The target was a DUF2218 domain-containing protein from Actinomycetes.

Target sequence: MTTVYGVIVTDRPERYAKQLAQHWAAKSTVTELEGGAVQIEMSPDAVTVLRPQPGELQVEASSAEFGDVVKRHLERFGTRDELALTWIGD

Starting minibinder: NEEDEKEFAKFRDFIIALASGKIKLSESELESEFKELVKAFKSASPENKRKFFQLALKFKRFLRALKQ

Folding the sequences together gives this model.
């Protein structure tokens, strides 16, 4: 299991974090963390943490496979903003 | 672990020196140093990966600012 770490440059990081959490609310356990961050657990092997920061959304995912799922969803939600999630050390 | 802490401090101090203007490197030297930081991130123990990630993001922001 290898956690992946990435970033999306956006002026609306809180909006997209909330949108993903709401999208999966019926199928996941959503936990609010310090600093406005949110953890979304779909299963023990499919967990993501979204951390809004000034001008960006920082994303962690429990695996590359689930990270790709998270990436596809966030990029679809932010098509107008041309969101692009970049994984560090991919 | 102790190796991760040494590597982190090295890169942290290096980035501070770059940002303050105390050292200046060519674009190719900066790219090489960024690649070394990414290697350190990949090699870091699980409990230390997030702090190397944050440092890598700081370096990326510095590199982006230079191109503007």
């Amino acid at each position: 299991m290898t956690t992946v770490y990435g970033v999306i440059v956006t002026d609306r990081p809180e909006r997209y974090a909330k949108q993903l959490a709401q999208h999966w609310a019926a199928k996941s356990t959503v936990t609010e963390l310090e600093g406005g961050a949110v953890q979304i657990e779909m299963s023990p092997d499919a967990v993501t943490v979204l951390r809004p920061q000034p001008g960006e959304l920082q994303v962690e995912a429990s695996s590359a496979e689930f990270g790709d799922v998270v990436k596809r969803h966030l990029e679809r939600f932010g098509t107008r903003d041309e969101l692009a999630l970049t994984w560090i050390g991919d | 672990n102790e190796e991760d802490e040494k590597e982190f401090a090295k890169f942290r101090d290096f980035i501070i020196a770059l940002a303050s203007g105390k050292i200046k490197l060519s674009e190719s030297e900066l790219e090489s140093e960024f690649k070394e930081l990414v290697k350190a991130f990949k090699s870091a123990s699980p409990e230390n990966k997030r702090k190397f990630f944050q440092l890598a993001l700081k370096f990326k922001r510095f590199l982006r600012a230079l191109k503007q």

All structures and binding effects described here were predicted by computation, not measured in experiments.

## Step 1: Two phenylalanines and a lysine

F41Y+K42R+F53V changed three interface residues. In binder helix 2, Phe41 had rested on target Tyr5 and Ile88, and Lys42 had hydrogen-bonded to the backbone of target Gly89. Phe53, in helix 3, had covered target Tyr5, Gly6, Gln58 and Ile88.

Predicted affinity was lower, so the starting design remained the incumbent, the best design so far. No reliable bound pose emerged. Valine was possibly too small to replace a ring, but the three effects could not be separated.

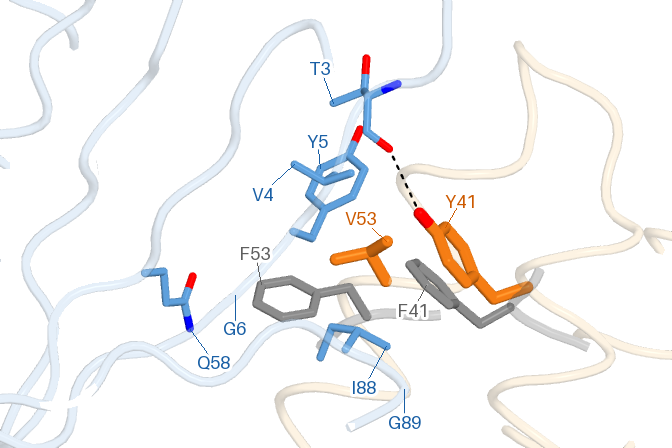
F53V and F41Y, with old side chains gray, new ones orange and target residues blue, including Tyr5, Gln58 and Ile88. These views use one predicted model apiece and draw its polar contacts as dashes; the text goes by what most predictions agree on, which may be fewer bonds.

## Step 2: One mutation in each helix

In A17G+F34Y+L57M, only Leu57 of helix 3 had consistently touched the target, at Val7, Gln58 and Ile88. The mutations were predicted to stabilize the complex, and all were kept.

Met57 retained those partners, Tyr34 grazed target Ile88, and Gly17 made no lasting contact. Elsewhere, binder Val38 settled on target Ile88, while target Glu56 gained packing from binder Arg61 and a salt bridge from Arg64. Binder Gln54 lost its hydrogen bond to target Gln58. Flexible methionine may have let the helices seat better, though the other mutations could have contributed.

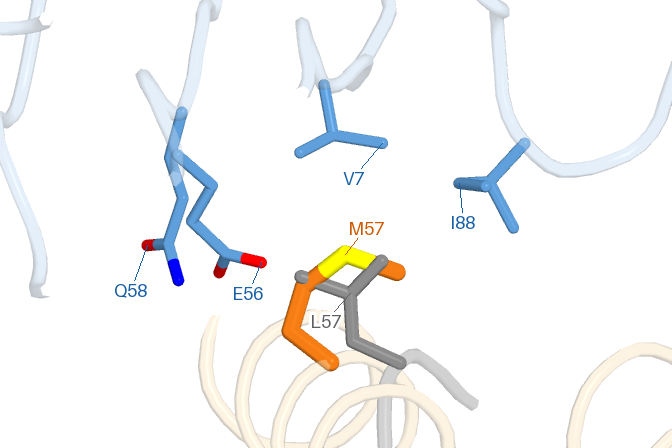
L57M beside target Val7, Glu56, Gln58 and Ile88.

## Step 3: Positions 15 and 60

I15V+K60Q altered Ile15, off the interface in helix 1, and Lys60 of helix 3, which had brushed target Val7. Predicted affinity was higher, making this the incumbent. Gln60 lightly touched target Val7 and Ile88, and binder Arg64 now leaned on target Val9. Removing a charge beside nonpolar side chains plausibly helped, although I15V was not tested separately.

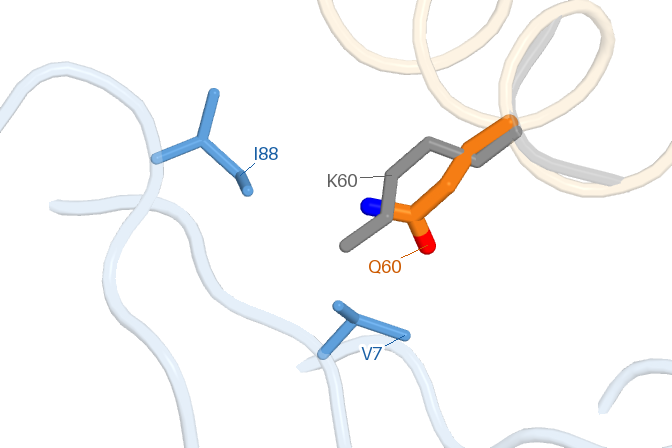
K60Q near target Val7 and Ile88.

## Step 4: Lysines to hydrocarbons

K42I+K49L replaced Lys42, which had lain against target Gly89, and Lys49 of helix 3, which had lain against target Tyr5. The pair was predicted to destabilize the complex greatly and was dropped. The binder could not be placed with confidence. Lysine offers both a stem for packing and a tip suited to water, and these sites may have needed that polar end.

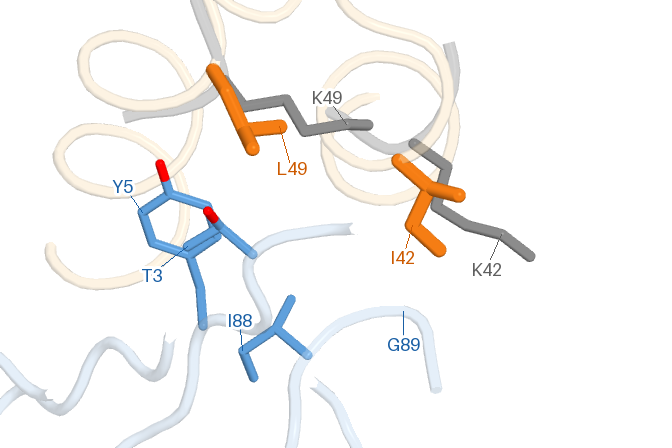
K42I and K49L overlaid on the earlier design's pose, with target Tyr5 and Gly89.

## Step 5: Positions 43 and 66

S43N+L66A changed residues in helices 2 and 3 that had no persistent target contact. Predicted affinity was about the same, and the incumbent stayed. Neither new residue engaged the target, and added packing between binder Arg50 and target Glu60 brought no evident benefit.

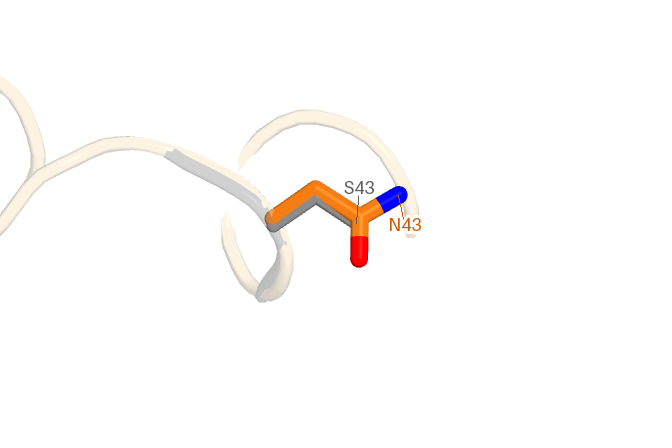
S43N, with no target residue close enough to draw.

## Step 6: Positions 19 and 49

A19E+K49Q changed Ala19, off the interface in helix 1, and Lys49, the neighbor of target Tyr5. Predicted affinity was higher, and both mutations were carried forward.

Gln49 still rested on target Tyr5 and Glu19 found no stable partner, so contacts did not explain the gain. Glutamine, unlike leucine, kept a polar tip. Both mutations also made the binder less positive, perhaps easing repulsion near target Arg51.

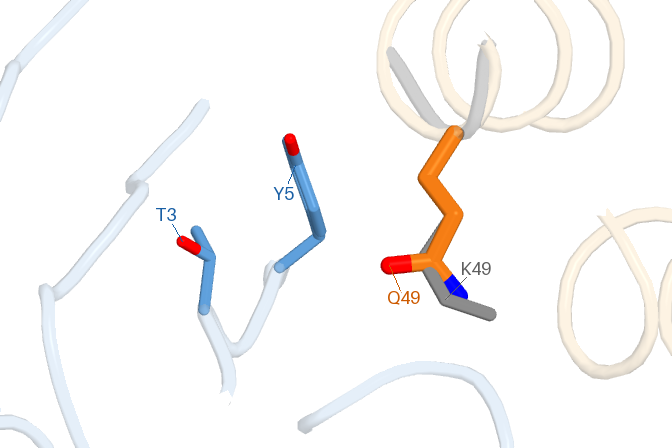
K49Q beside target Thr3 and Tyr5.

## Step 7: Three charged residues

E3Q+R12S+K67R altered residues of helices 1 and 3 that lay outside the interface. The predicted stability of the complex hardly moved, and the mutations were not kept. The new side chains also lacked regular target contacts, which probably explained the indifference.

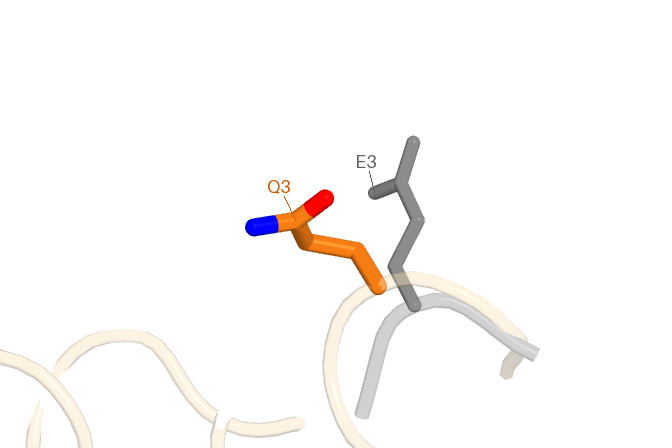
E3Q, with no target residue in drawing range.

## Step 8: Two alanines and a glutamate

I16A+S45E+L66A affected helix 1, a loop and helix 3, all at sites without steady target contact. The set was predicted to destabilize the complex and was discarded. No change in contacts accounted for this. Since L66A had been tolerated in step 5, likelier causes were weaker internal packing without Ile16 or the new charge in the loop.

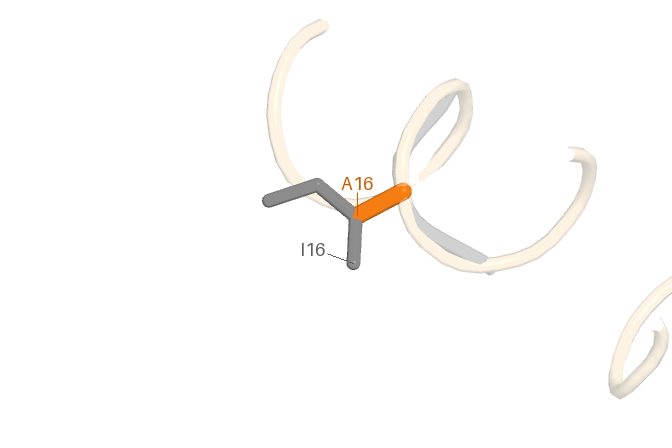
I16A, with no target residue near enough to show.

## Step 9: Positions 3 and 12

E3Q+R12S repeated two mutations from step 7, both outside the interface, without K67R. Predicted affinity was essentially unchanged, leaving the incumbent in place. Again neither residue engaged the target, and the similar results suggested that K67R had mattered little.

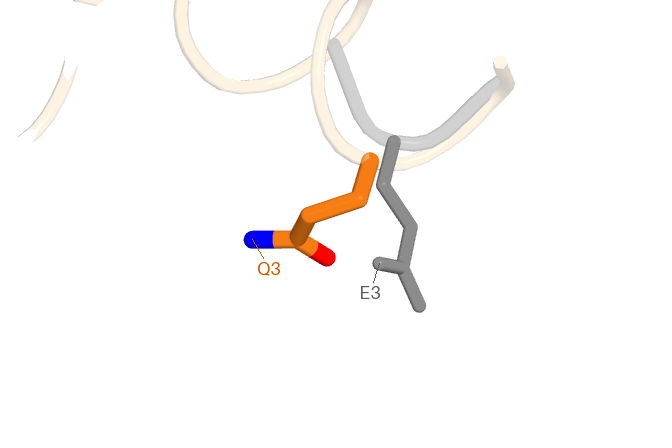
E3Q on the binder, with no target residue nearby to draw.

## Step 10: Along helix 2

V38I+K42N changed Val38, which had packed against target Ile88, and Lys42, against target Gly89. The variant had lower predicted affinity and was set aside. Ile38 only skimmed those two target residues, while Asn42 kept the Gly89 contact and binder Phe41 gained one there. Isoleucine may have fitted less well, or asparagine may have been a poor substitute for the long, charged lysine.

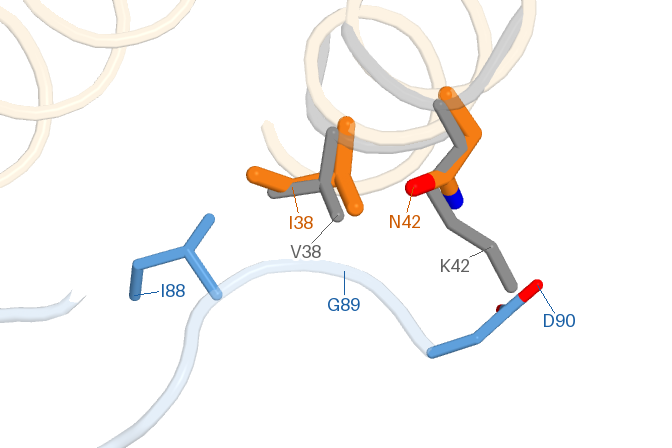
K42N and V38I near target Ile88, Gly89 and Asp90.

## Step 11: Along helix 3

R50Y+F53A+R61K replaced the broadly packed Phe53 and two arginines. Arg50 had touched target Tyr5 and formed a salt bridge with target Glu60, despite the like charge of target Arg51 nearby. Arg61 had paired with target Glu56.

These mutations were predicted to destabilize the complex, so the incumbent stood. Tyr50 packed against target Tyr5 and Arg51, hydrogen-bonding to the latter, and Lys61 hydrogen-bonded to the backbone of target Pro54. Ala53 reached only target Tyr5. Binder Ala56 met target Ile88, but binder Val38 and Gln49 lost their packing. The new contacts apparently could not repay the lost ring and salt bridges.

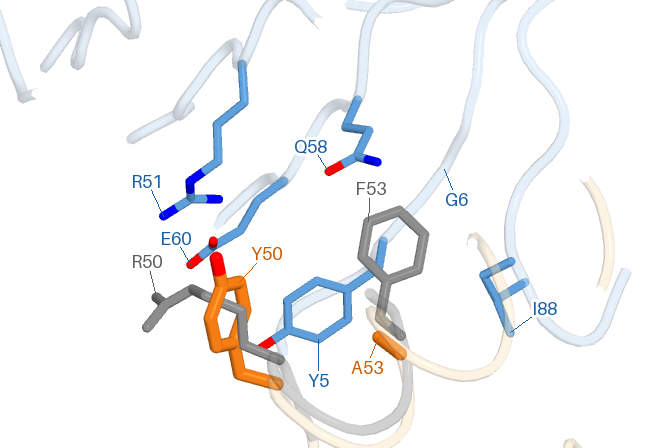
R50Y and F53A with target Tyr5, Arg51, Glu60 and Ile88.

## Step 12: Two glutamines and an arginine

Q54L+Q60Y+R64V made helix 3 more hydrophobic. Gln54 had grazed target Arg51 and Gln58, Gln60 had grazed target Val7 and Ile88, and Arg64 had engaged target Val9 and Glu56. Predicted affinity was far lower, and the variant was rejected. It yielded no dependable pose. Valine could not form the Arg64 salt bridge, a plausible cost, though the bulk of Tyr60 or the nonpolar Leu54 might also have hurt.

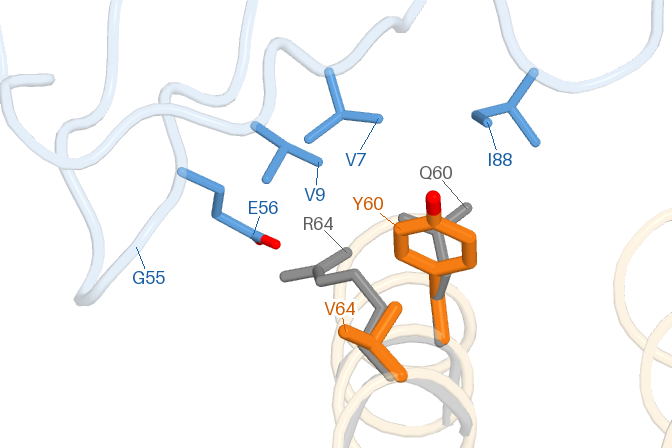
R64V and Q60Y overlaid on the earlier design's pose, with target Val7, Val9, Glu56 and Ile88.

## Step 13: Positions 6 and 24

K6A+K24T removed lysines from helix 1 and a loop, neither in regular contact with the target. With predicted affinity about level, the incumbent was retained. The replacements stayed off the interface too. Losing positive charge therefore seemed insufficient in itself, so any charge effect in step 6 was probably local.

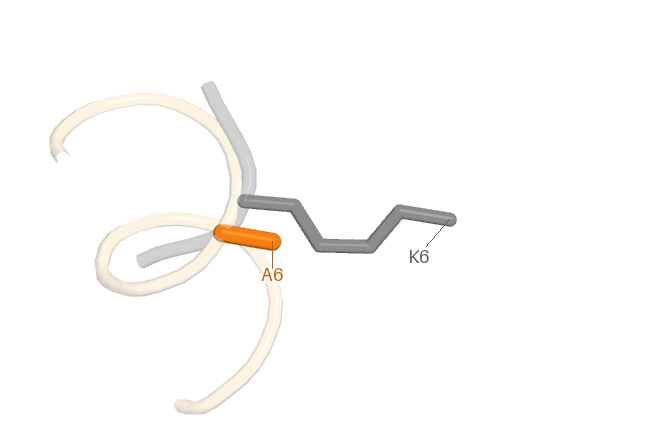
K6A, with no target residue close enough to appear.

## Step 14: Positions 42 and 64

K42H+R64D replaced Lys42, on target Gly89, and Arg64, which had rested on target Val9 and paired with target Glu56. This was predicted to destabilize the complex severely, and neither mutation was kept. No trustworthy pose was found. Aspartate would likely repel target Glu56, in keeping with a need for positive charge at binder position 64, although His42 may have shared the blame.

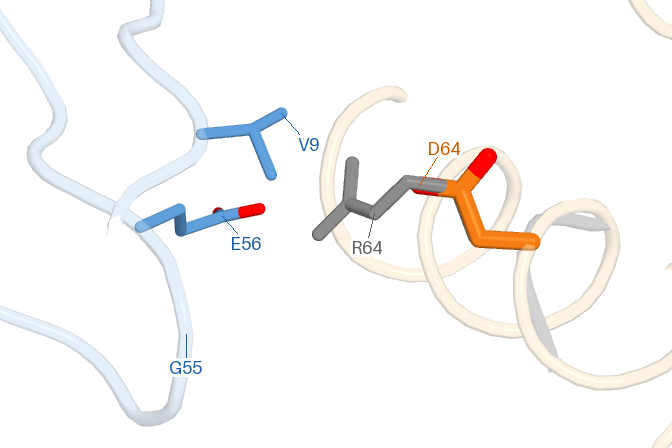
R64D overlaid on the earlier design's pose, near target Val9, Gly55 and Glu56.

## Step 15: Positions 11, 35 and 66

F11Y+K35D+L66A changed one residue per helix, none with a lasting target contact. The complex was predicted to be about as stable as before, and the incumbent remained. No new contacts formed, which was presumably why even a charge reversal was tolerated.

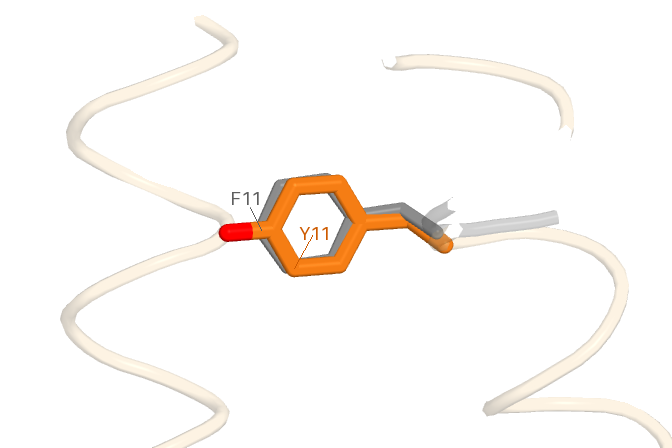
F11Y, with no target residue within drawing distance.

## Step 16: Tryptophan and two isoleucines

F41W+K42I+F53I revisited the two phenylalanines that shared target Tyr5 and Ile88, along with the lysine on target Gly89. Much lower predicted affinity ruled the variant out, and its placement was uncertain. As in step 1, enlarging one ring while replacing the other with a branched side chain may have spoiled the fit. K42I, also present in step 4, was another suspect.

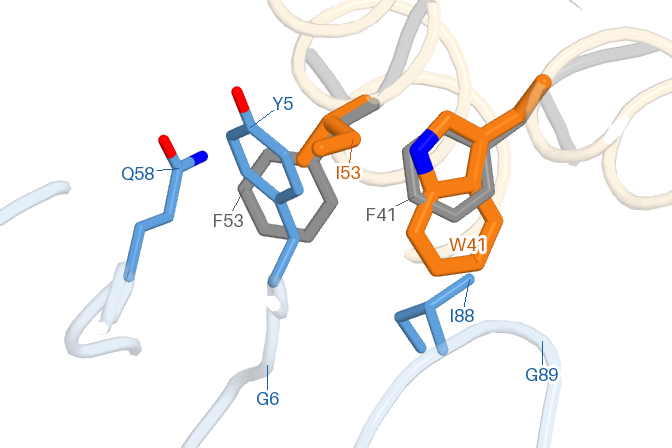
F53I and F41W beside target Tyr5, Gly6, Gln58 and Ile88.

## Step 17: Positions 42 and 50

K42G+R50N shortened Lys42, on target Gly89, and Arg50, which had spanned target Tyr5 and Glu60. The pair was predicted to destabilize the complex strongly and was not adopted. Gly42 lost steady contact, and Asn50 made only a hydrogen bond to target Glu60. Binder Gln54 regained its bond to target Gln58, but the lost packing and salt bridge probably outweighed it.

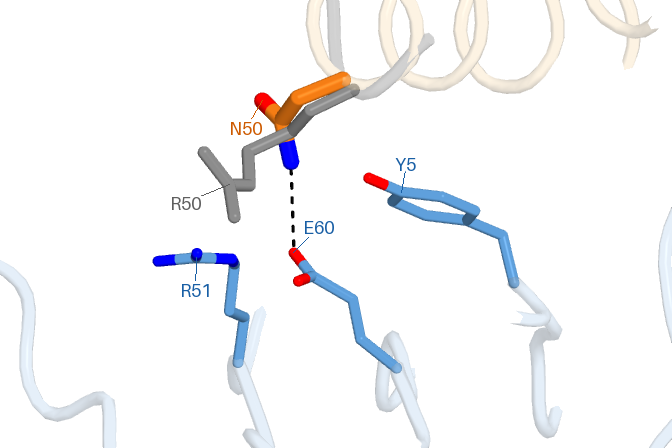
R50N with target Tyr5, Arg51 and Glu60.

## Step 18: Positions 7, 49 and 57

E7D+Q49K+M57V changed Glu7, off the interface in helix 1, Gln49, on target Tyr5, and Met57, on target Val7, Gln58 and Ile88. Predicted affinity was far lower, and the incumbent held.

Lys49 still touched target Tyr5, but Val57 merely brushed target Glu56 and Gln58. Binder Val38 and Arg61 lost their packing, while Gln54 again hydrogen-bonded to target Gln58. This undid several contact changes from step 2, suggesting that valine was too short, though restoring Lys49 may have added to the loss.

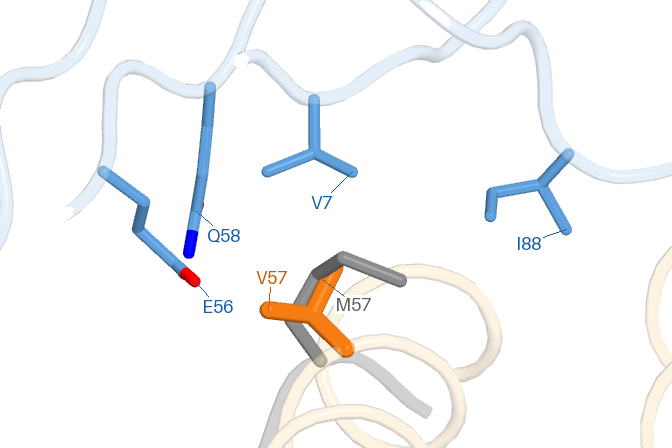
M57V beside target Val7, Glu56, Gln58 and Ile88.

## What the predictions favored

The best design came from step 6 and carried I15V+A17G+A19E+F34Y+K49Q+L57M+K60Q. Its predicted affinity was far higher than that of the start, and its interface was modelled with confidence.

Final sequence: NEEDEKEFAKFRDFVIGLESGKIKLSESELESEYKELVKAFKSASPENQRKFFQLAMKFQRFLRALKQ

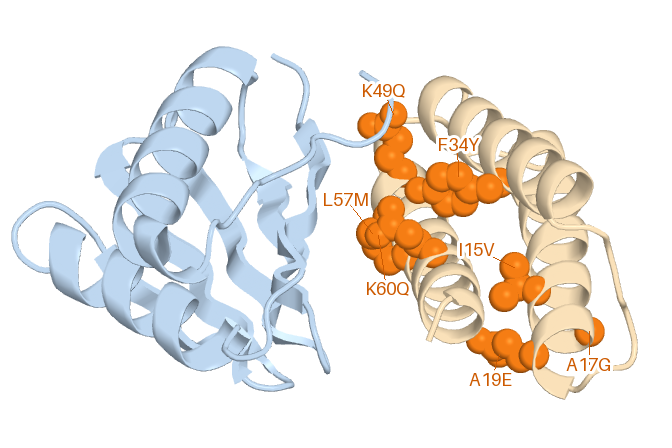
The final complex, with the target pale blue, the binder pale orange and side chains that differ from the start as orange spheres.

The predictions favored a hydrophobic center over target Tyr5, Val7 and Ile88, built from binder Phe41 and Phe53, a compact Val38 and a long, flexible Met57. Around it they favored long polar side chains that could also pack. Binder Arg50 paired with target Glu60, and binder Arg61 and Arg64 with target Glu56, while Lys42 lay on target Gly89 and Gln49 on target Tyr5. Neutral glutamine at binder positions 49 and 60 accompanied predicted gains.

The changes to avoid were smaller side chains at binder positions 53 and 57, larger rings at 41, leucine at 49, and replacement of Lys42 or the salt-bridging arginines. Because mutations always came in groups, each of these preferences remained an inference.